Recognition of a Brachyspira DUF2314 protein by a nanobody

A valine in a loop of the DUF2314 domain-containing protein from Brachyspira lay against aromatic and aliphatic side chains of the starting nanobody. Around it, the site extended over neighboring strands and loops. All structures and outcomes described here are model predictions, untested by experiment.

Target, possibly one domain of the protein: MIKFYLENAFELNKEYPDTFKIPPQKEIDSLKLDDYVKLIFTEENAVPERMWVKITNINGDNFTGILDNDPYCLKSVKCGDKIVFKTENIIDTYLNS

Starting nanobody: QVQLQESGGGLVQAGGSLRLSCTTSGLTSDVYALSWFRQAPGEEREFVGAILWFDGRTDYADSVKGRFTISRDNAKNTFYLQMNSLKTEDTAVYYCAALDSGGRRRAPNLFYWGQGTQVTVSS

Folding the sequences together gives this model.
Amino acid sequence: MIKFYLENAFELNKEYPDTFKIPPQKEIDSLKLDDYVKLIFTEENAVPERMWVKITNINGDNFTGILDNDPYCLKSVKCGDKIVFKTENIIDTYLNS
Amino acid sequence: QVQLQESGGGLVQAGGSLRLSCTTSGLTSDVYALSWFRQAPGEEREFVGAILWFDGRTDYADSVKGRFTISRDNAKNTFYLQMNSLKTEDTAVYYCAALDSGGRRRAPNLFYWGQGTQVTVSS
């Protein structure tokens, strides 16, 4: 069964601080329902895809959202799927104004 | 604007080698990877390999690991697919792509594509 996982953005930033940036904690703390976050979705035999998720639930460091892109290469996830993720997975934000 | 142009395709005998080039221009700061894909007639476009911007990591599909190598030359804005030990099942149109994470709100085009170059491996 093909499965995806979400990359840990905090670990990538720690290992590659000059080339892999993450949002400031202030931006992460400002996230609300209907805001968007970008996550890295990774499968074997596929290029990792950076895709947007619309937030539908926030509970501390735990989030649920809906995938807002169709992956090009990934097979285990599609637009409209429920995505469970944590603060540590977030690589970018788009605050709905 | 982002443009990609492949070259180096052609006819080669099984067991042979071929190097494809992809010349890039106009890459935005949102591009995070360069990748090769291929498509045989009647089949879906298939991931071949990628090189990631932030660490230079290369990833390959299982079907090509050990035979294909991606590299890039930033001074020439070019990246390459070195294909060794070619098999008839490697016959396909090969596409280079720049992977951009700027497509929000159902933006289906995360990828900028070249026009493709034909690789034909004869037995």

Numbering runs sequentially along each chain, without an antibody scheme. Each step mutated the best design so far, called the reference, and was compared with it.

The first step put isoleucine in place of Leu52 and tyrosine in place of Phe54, both in the binder's CDR2. The leucine had touched the target's Pro48, and the phenylalanine its Leu12, Tyr16, Thr19 and Phe20. The variant was predicted to engage the target more strongly than the starting design did, and became the reference. Both new residues kept the same partners, so the contacts did not explain the gain.

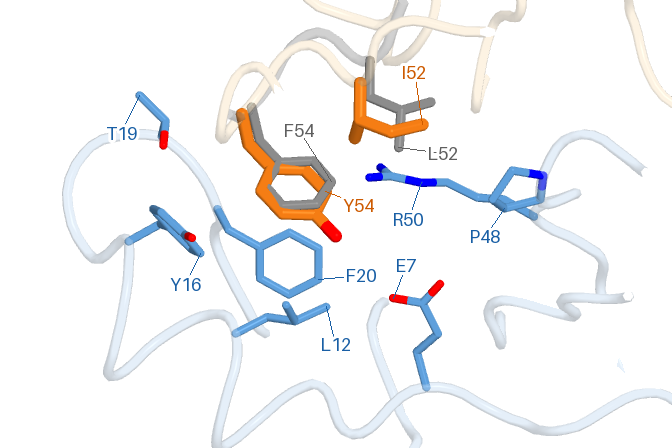
Isoleucine for Leu52 and tyrosine for Phe54 near target Pro48, Leu12, Tyr16, Thr19 and Phe20, with old side chains gray, new ones orange and target residues blue. Throughout, dashed lines are the polar contacts of just the one model drawn; the text goes by what most predictions agree on, which may be fewer bonds.

Next came histidine in place of Tyr32 in CDR1 and leucine in place of Gly102 in CDR3. The tyrosine had rested on target Arg50 and hydrogen-bonded to the backbone of Pro48 and Arg50, while the glycine grazed Lys38. Set against the reference, predicted binding was far inferior, and the pair was dropped. No reliable pose emerged. Histidine may have fallen short of the tyrosine's partners, or leucine may have crowded the loop.

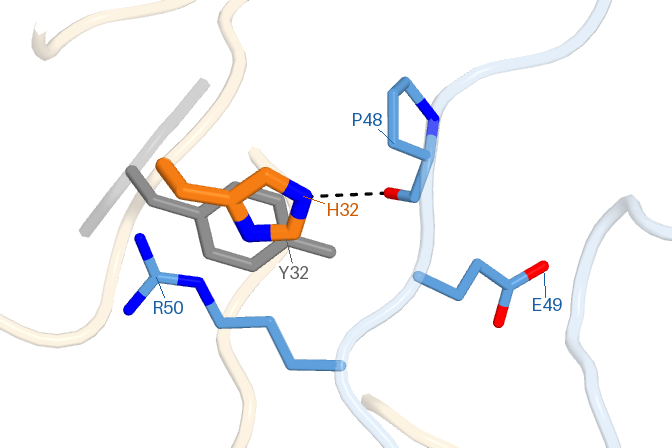
Histidine for Tyr32 beside target Pro48, Glu49 and Arg50.

The third step placed threonine in place of Asn109, a CDR3 residue that had hydrogen-bonded to target Glu49 and, backbone to backbone, to Asp70. Modelled binding afterward was much stronger, and this became the reference. Thr109 bonded to the backbone of target Arg50 through both its own backbone and its hydroxyl, and the binder's Phe111 gained contact with Cys73. Threonine's branched side chain favors an extended backbone, which probably suited pairing with a target strand.

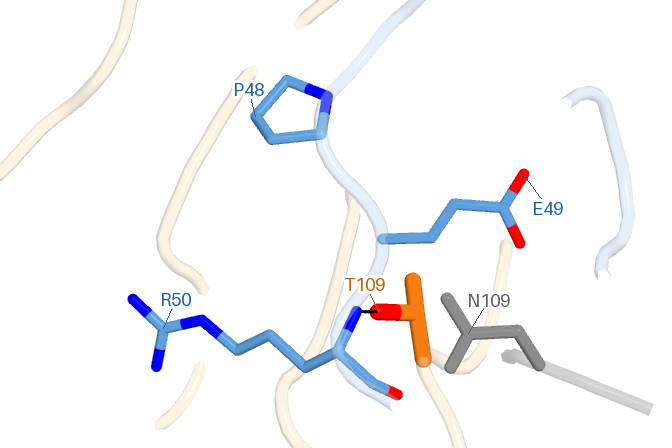
Threonine for Asn109, with the old binder laid onto the new pose, beside target Pro48, Glu49 and Arg50.

Tyrosine in place of Arg106 in CDR3 was then combined with asparagine in place of Thr109, the partner of target Arg50. The arginine had lain against the target's Tyr36, Trp52 and Tyr94, with a hydrogen bond to Tyr36 and a salt bridge to Asp68. Introducing the pair decreased predicted affinity, and the reference stood. Tyrosine kept the aromatic neighbors but offered Asp68 only a neutral hydrogen bond, while asparagine lost the pairing with Arg50. Either loss could have mattered.

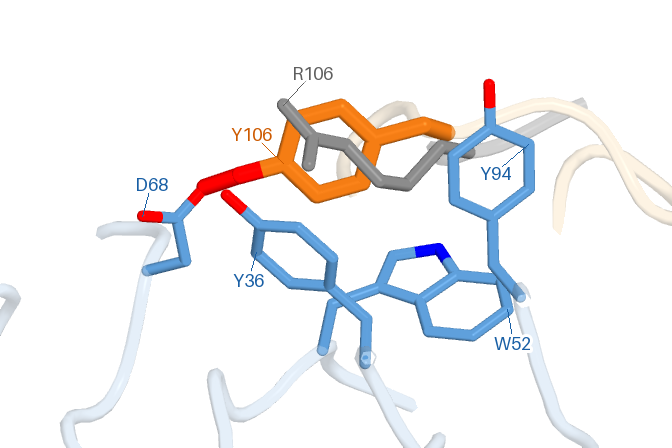
Tyrosine for Arg106 among target Tyr36, Trp52, Asp68 and Tyr94.

The fifth step put glutamine in place of Pro108 and leucine in place of Phe111. The proline had touched the target's Met51 and Asn69, and the phenylalanine its Val47, Glu49, Tyr72 and Cys73. The pair was a large setback for computed binding and was discarded. Glutamine reached Asn69, Asp70 and Tyr72, but leucine retained only Tyr72, from which the binder's Trp113 came away. Leucine was probably too small to replace the ring, although glutamine may have shared the cost.

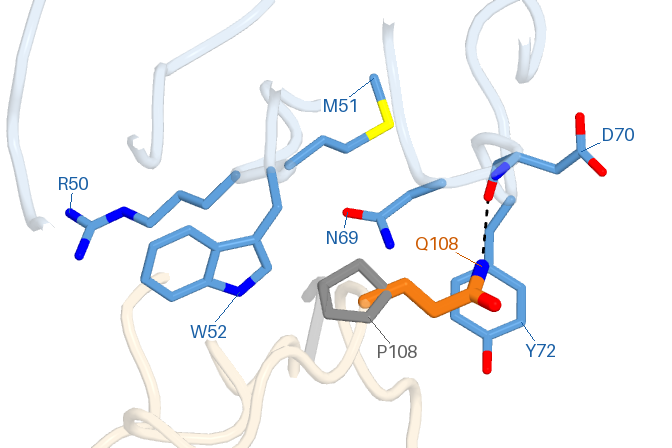
Glutamine for Pro108 near target Met51, Asn69, Asp70 and Tyr72.

Serine in place of Asp55, which touched target Tyr16, followed together with glycine in place of Pro108, the neighbor of Met51 and Asn69. The models showed tighter binding, and both mutations entered the reference. Serine stayed against Tyr16, the binder's Tyr54 regained contact with that residue, and the backbone of Gly108 hydrogen-bonded to target Asn69. Glycine's flexibility may have let CDR3 settle, though its share could not be separated from serine's.

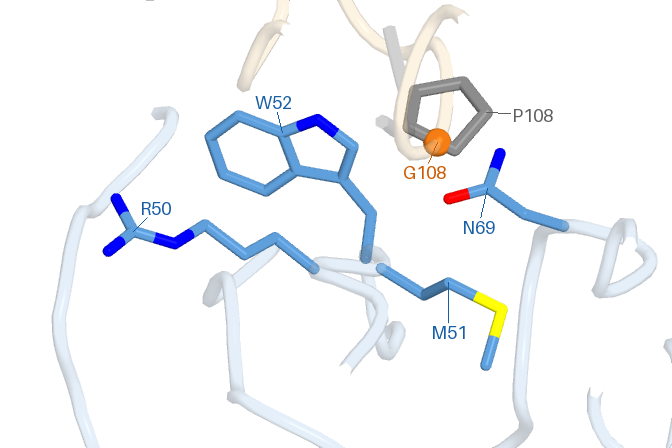
Glycine for Pro108 near target Arg50, Met51, Trp52 and Asn69.

The seventh step put threonine in place of Val31, which had no lasting target contact, and arginine in place of Ala107, whose backbone bonded to target Trp52. The variant was predicted to engage the target about as strongly as the reference did, and was not adopted. Arginine kept that bond and neither side chain found a partner, suggesting that both pointed away from the interface.

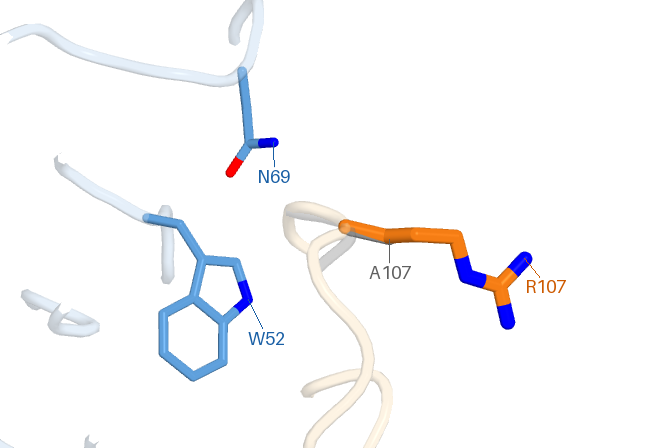
Arginine for Ala107 near target Trp52 and Asn69.

Methionine in place of Ser55, beside target Tyr16, was paired with asparagine in place of Gly108, whose backbone bonded to target Asn69. Compared with the reference, modelled binding was far inferior, and neither was kept. Methionine still touched Tyr16, but the binder's Tyr54 no longer did, and asparagine leaned on Asn69 without the backbone bond. Added bulk at either position may have displaced its neighbors.

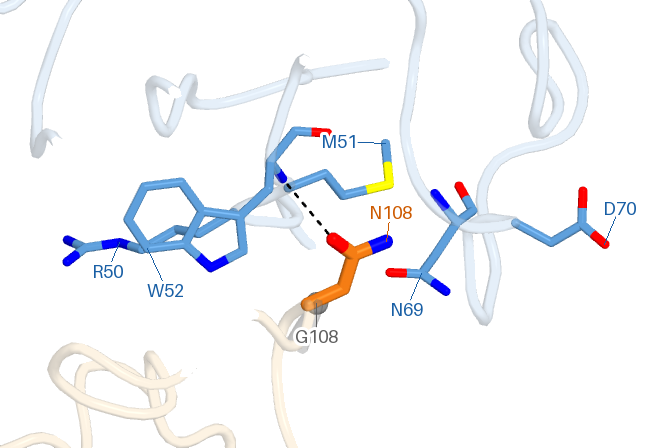
Asparagine for Gly108 near target Met51, Asn69 and Asp70.

The ninth step placed threonine in place of Ser101, which hydrogen-bonded to target Lys38, and leucine in place of Phe111, which spanned Val47, Glu49, Tyr72 and Cys73. Predicted binding was weaker, so the reference remained. Threonine preserved the bonds to Lys38, whereas leucine again touched only Tyr72. The lost ring was the likelier cause.

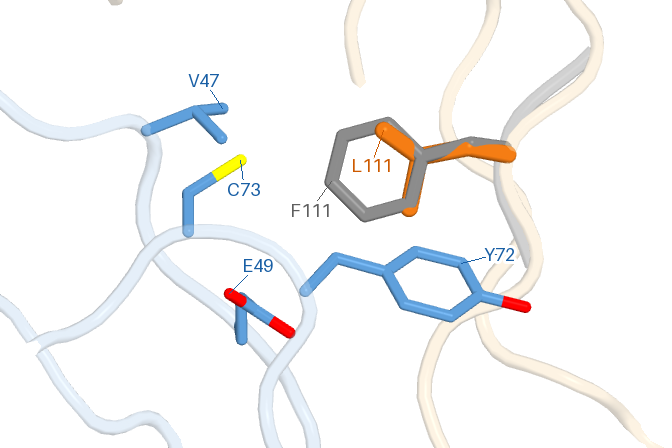
Leucine for Phe111 among target Val47, Glu49, Tyr72 and Cys73.

Then came phenylalanine in place of Leu99, a CDR3 residue against target Val47, and valine in place of Ala107, backbone-bonded to target Trp52. Introducing them lowered computed affinity, and they were set aside. Valine kept its bond and phenylalanine additionally reached Cys73, but the binder's framework Phe37 left Val47 and its Asp62 lost a hydrogen bond to Asn45. The larger ring may have crowded an already filled space.

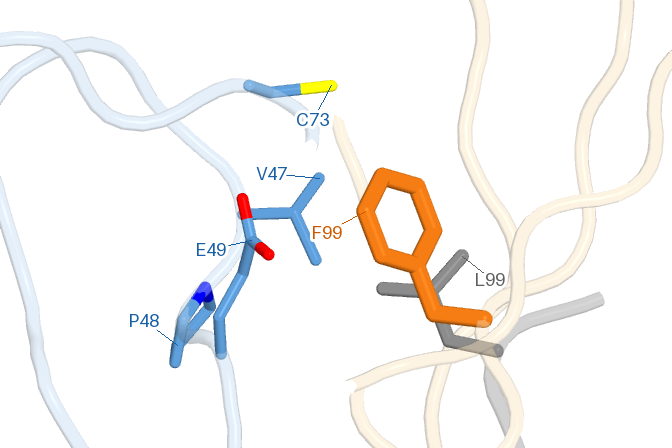
Phenylalanine for Leu99 near target Val47, Pro48 and Cys73.

The eleventh step put leucine in place of Ile52, against target Pro48, and asparagine in place of Thr109, paired with target Arg50. These reversions were a setback for predicted binding and were not retained. Leucine still touched Pro48, and this time asparagine kept the bonds to Arg50, but the binder's Ser101 and Ala107 lost bonds to Lys38 and Trp52. Threonine's advantage may therefore have included shaping the surrounding loop.

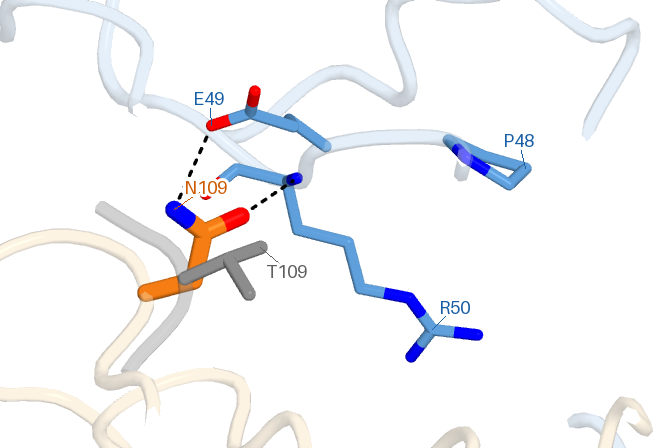
Asparagine for Thr109 beside target Pro48, Glu49 and Arg50.

Leucine in place of Trp53, a CDR2 residue without a steady target partner, was next combined with serine in place of Arg105, whose backbone bonded to target Trp52. The models indicated tighter binding, and the variant became the reference. Serine kept the backbone bond and leucine made no lasting contact, leaving the gain unexplained by the interface.

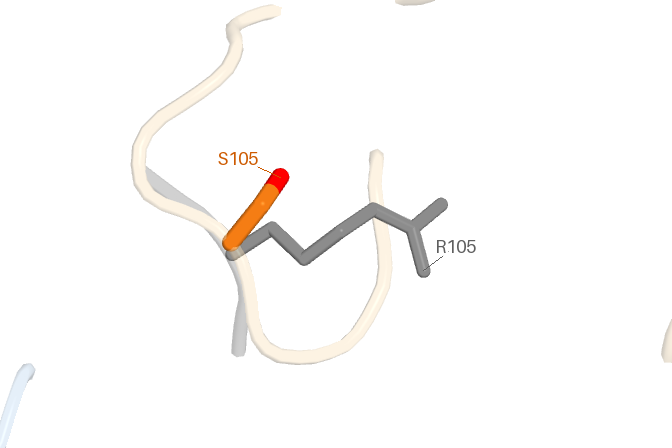
Serine for Arg105, with no target residue close enough to be drawn.

The thirteenth step tried phenylalanine in place of Ser101, which bonded to target Lys38 through both backbone and side chain. The variant was predicted to engage the target less strongly than the reference did, and was dropped. The ring lay on target Arg50, but the side-chain bond to Lys38 vanished and the binder's Tyr32 lost its packing on Pro48. A small hydroxyl residue apparently suited the lysine better.

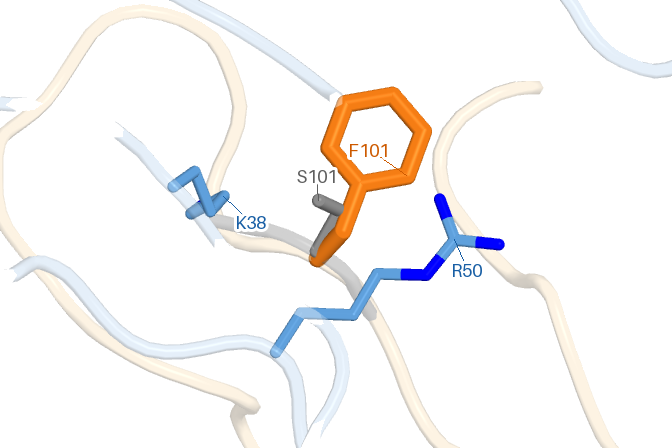
Phenylalanine for Ser101 near target Lys38 and Arg50.

Asparagine in place of Gly108, which now only brushed target Arg50, Met51 and Asn69, was accompanied by serine in place of Thr109, which touched Glu49 and paired with Arg50. Against the reference, computed binding was inferior, and both were discarded. Asparagine rested on Asn69. Serine kept the hydroxyl bond to Arg50 but lost the backbone pairing and the Glu49 contact, hinting that threonine's methyl branch mattered, though asparagine may also have distorted the loop.

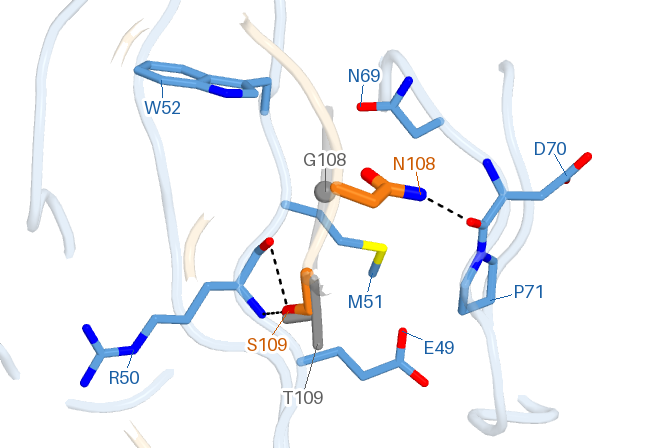
Serine for Thr109 and asparagine for Gly108 near target Glu49, Arg50, Met51 and Asn69.

The fifteenth step put isoleucine in place of Gly103, which grazed target Lys38, and serine in place of Gly108, lightly touching Arg50, Met51 and Asn69. Predicted binding was much weaker, and the reference held. Isoleucine made only glancing contacts, serine lay against Asn69, and the binder's Ser105 lost its bond to Trp52. CDR3 may have needed a backbone shape that one or both glycines allowed.

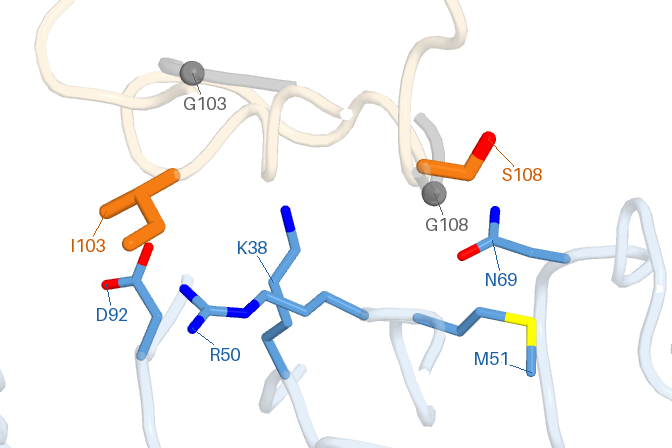
Serine for Gly108 and isoleucine for Gly103 near target Lys38, Arg50, Asn69 and Asp92.

Asparagine was then put in place of Arg104, which scarcely reached target Tyr94. Introducing it left modelled affinity essentially unchanged, and it was not carried forward. Its new hydrogen bond to the backbone of target Leu95 was probably too exposed to water to add much.

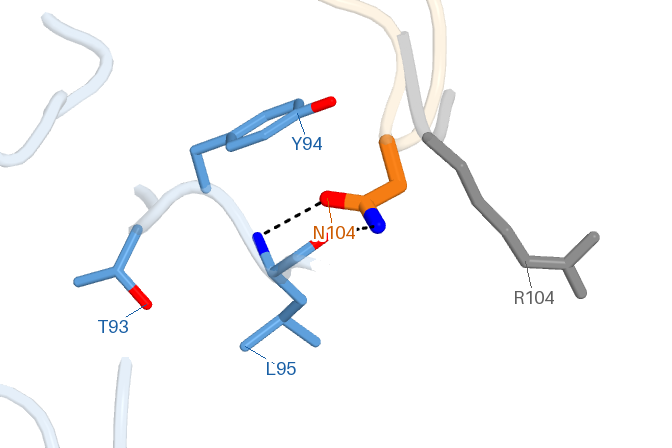
Asparagine for Arg104 near target Thr93, Tyr94 and Leu95.

The best design was the reference from the twelfth step, carrying Ile52, Leu53, Tyr54, Ser55, Ser105, Gly108 and Thr109. It had a confidently modelled interface and was predicted to bind far better than the starting nanobody.

Final nanobody: QVQLQESGGGLVQAGGSLRLSCTTSGLTSDVYALSWFRQAPGEEREFVGAIILYSGRTDYADSVKGRFTISRDNAKNTFYLQMNSLKTEDTAVYYCAALDSGGRSRAGTLFYWGQGTQVTVSS

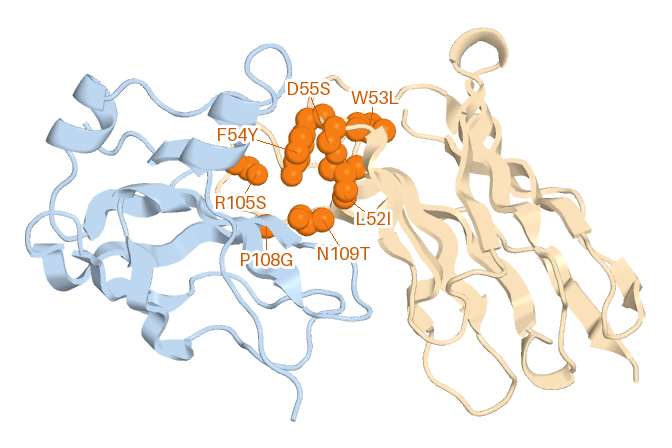
The final complex, with the target pale blue, the binder pale orange and side chains that differ from the start as orange spheres.

The predictions favored a CDR3 that met the target's strand backbone, most clearly through threonine at binder position 109 opposite Arg50. They also favored a small hydroxyl residue at 101 for target Lys38. Evidence from paired mutations pointed to phenylalanine at 111 and leucine at 99 around target Val47, arginine at 106 between Asp68 and the aromatic residues, tyrosine at 32 beside Pro48, and glycine at 108. In CDR2, the preferred design set isoleucine at 52 against target Pro48, tyrosine at 54 against the Leu12 to Phe20 patch, and serine at 55 beside Tyr16. The models disfavored variants that replaced the CDR3 glycines, shrank Phe111 or enlarged binder positions 55, 99 or 101, even when the new side chain gained a contact.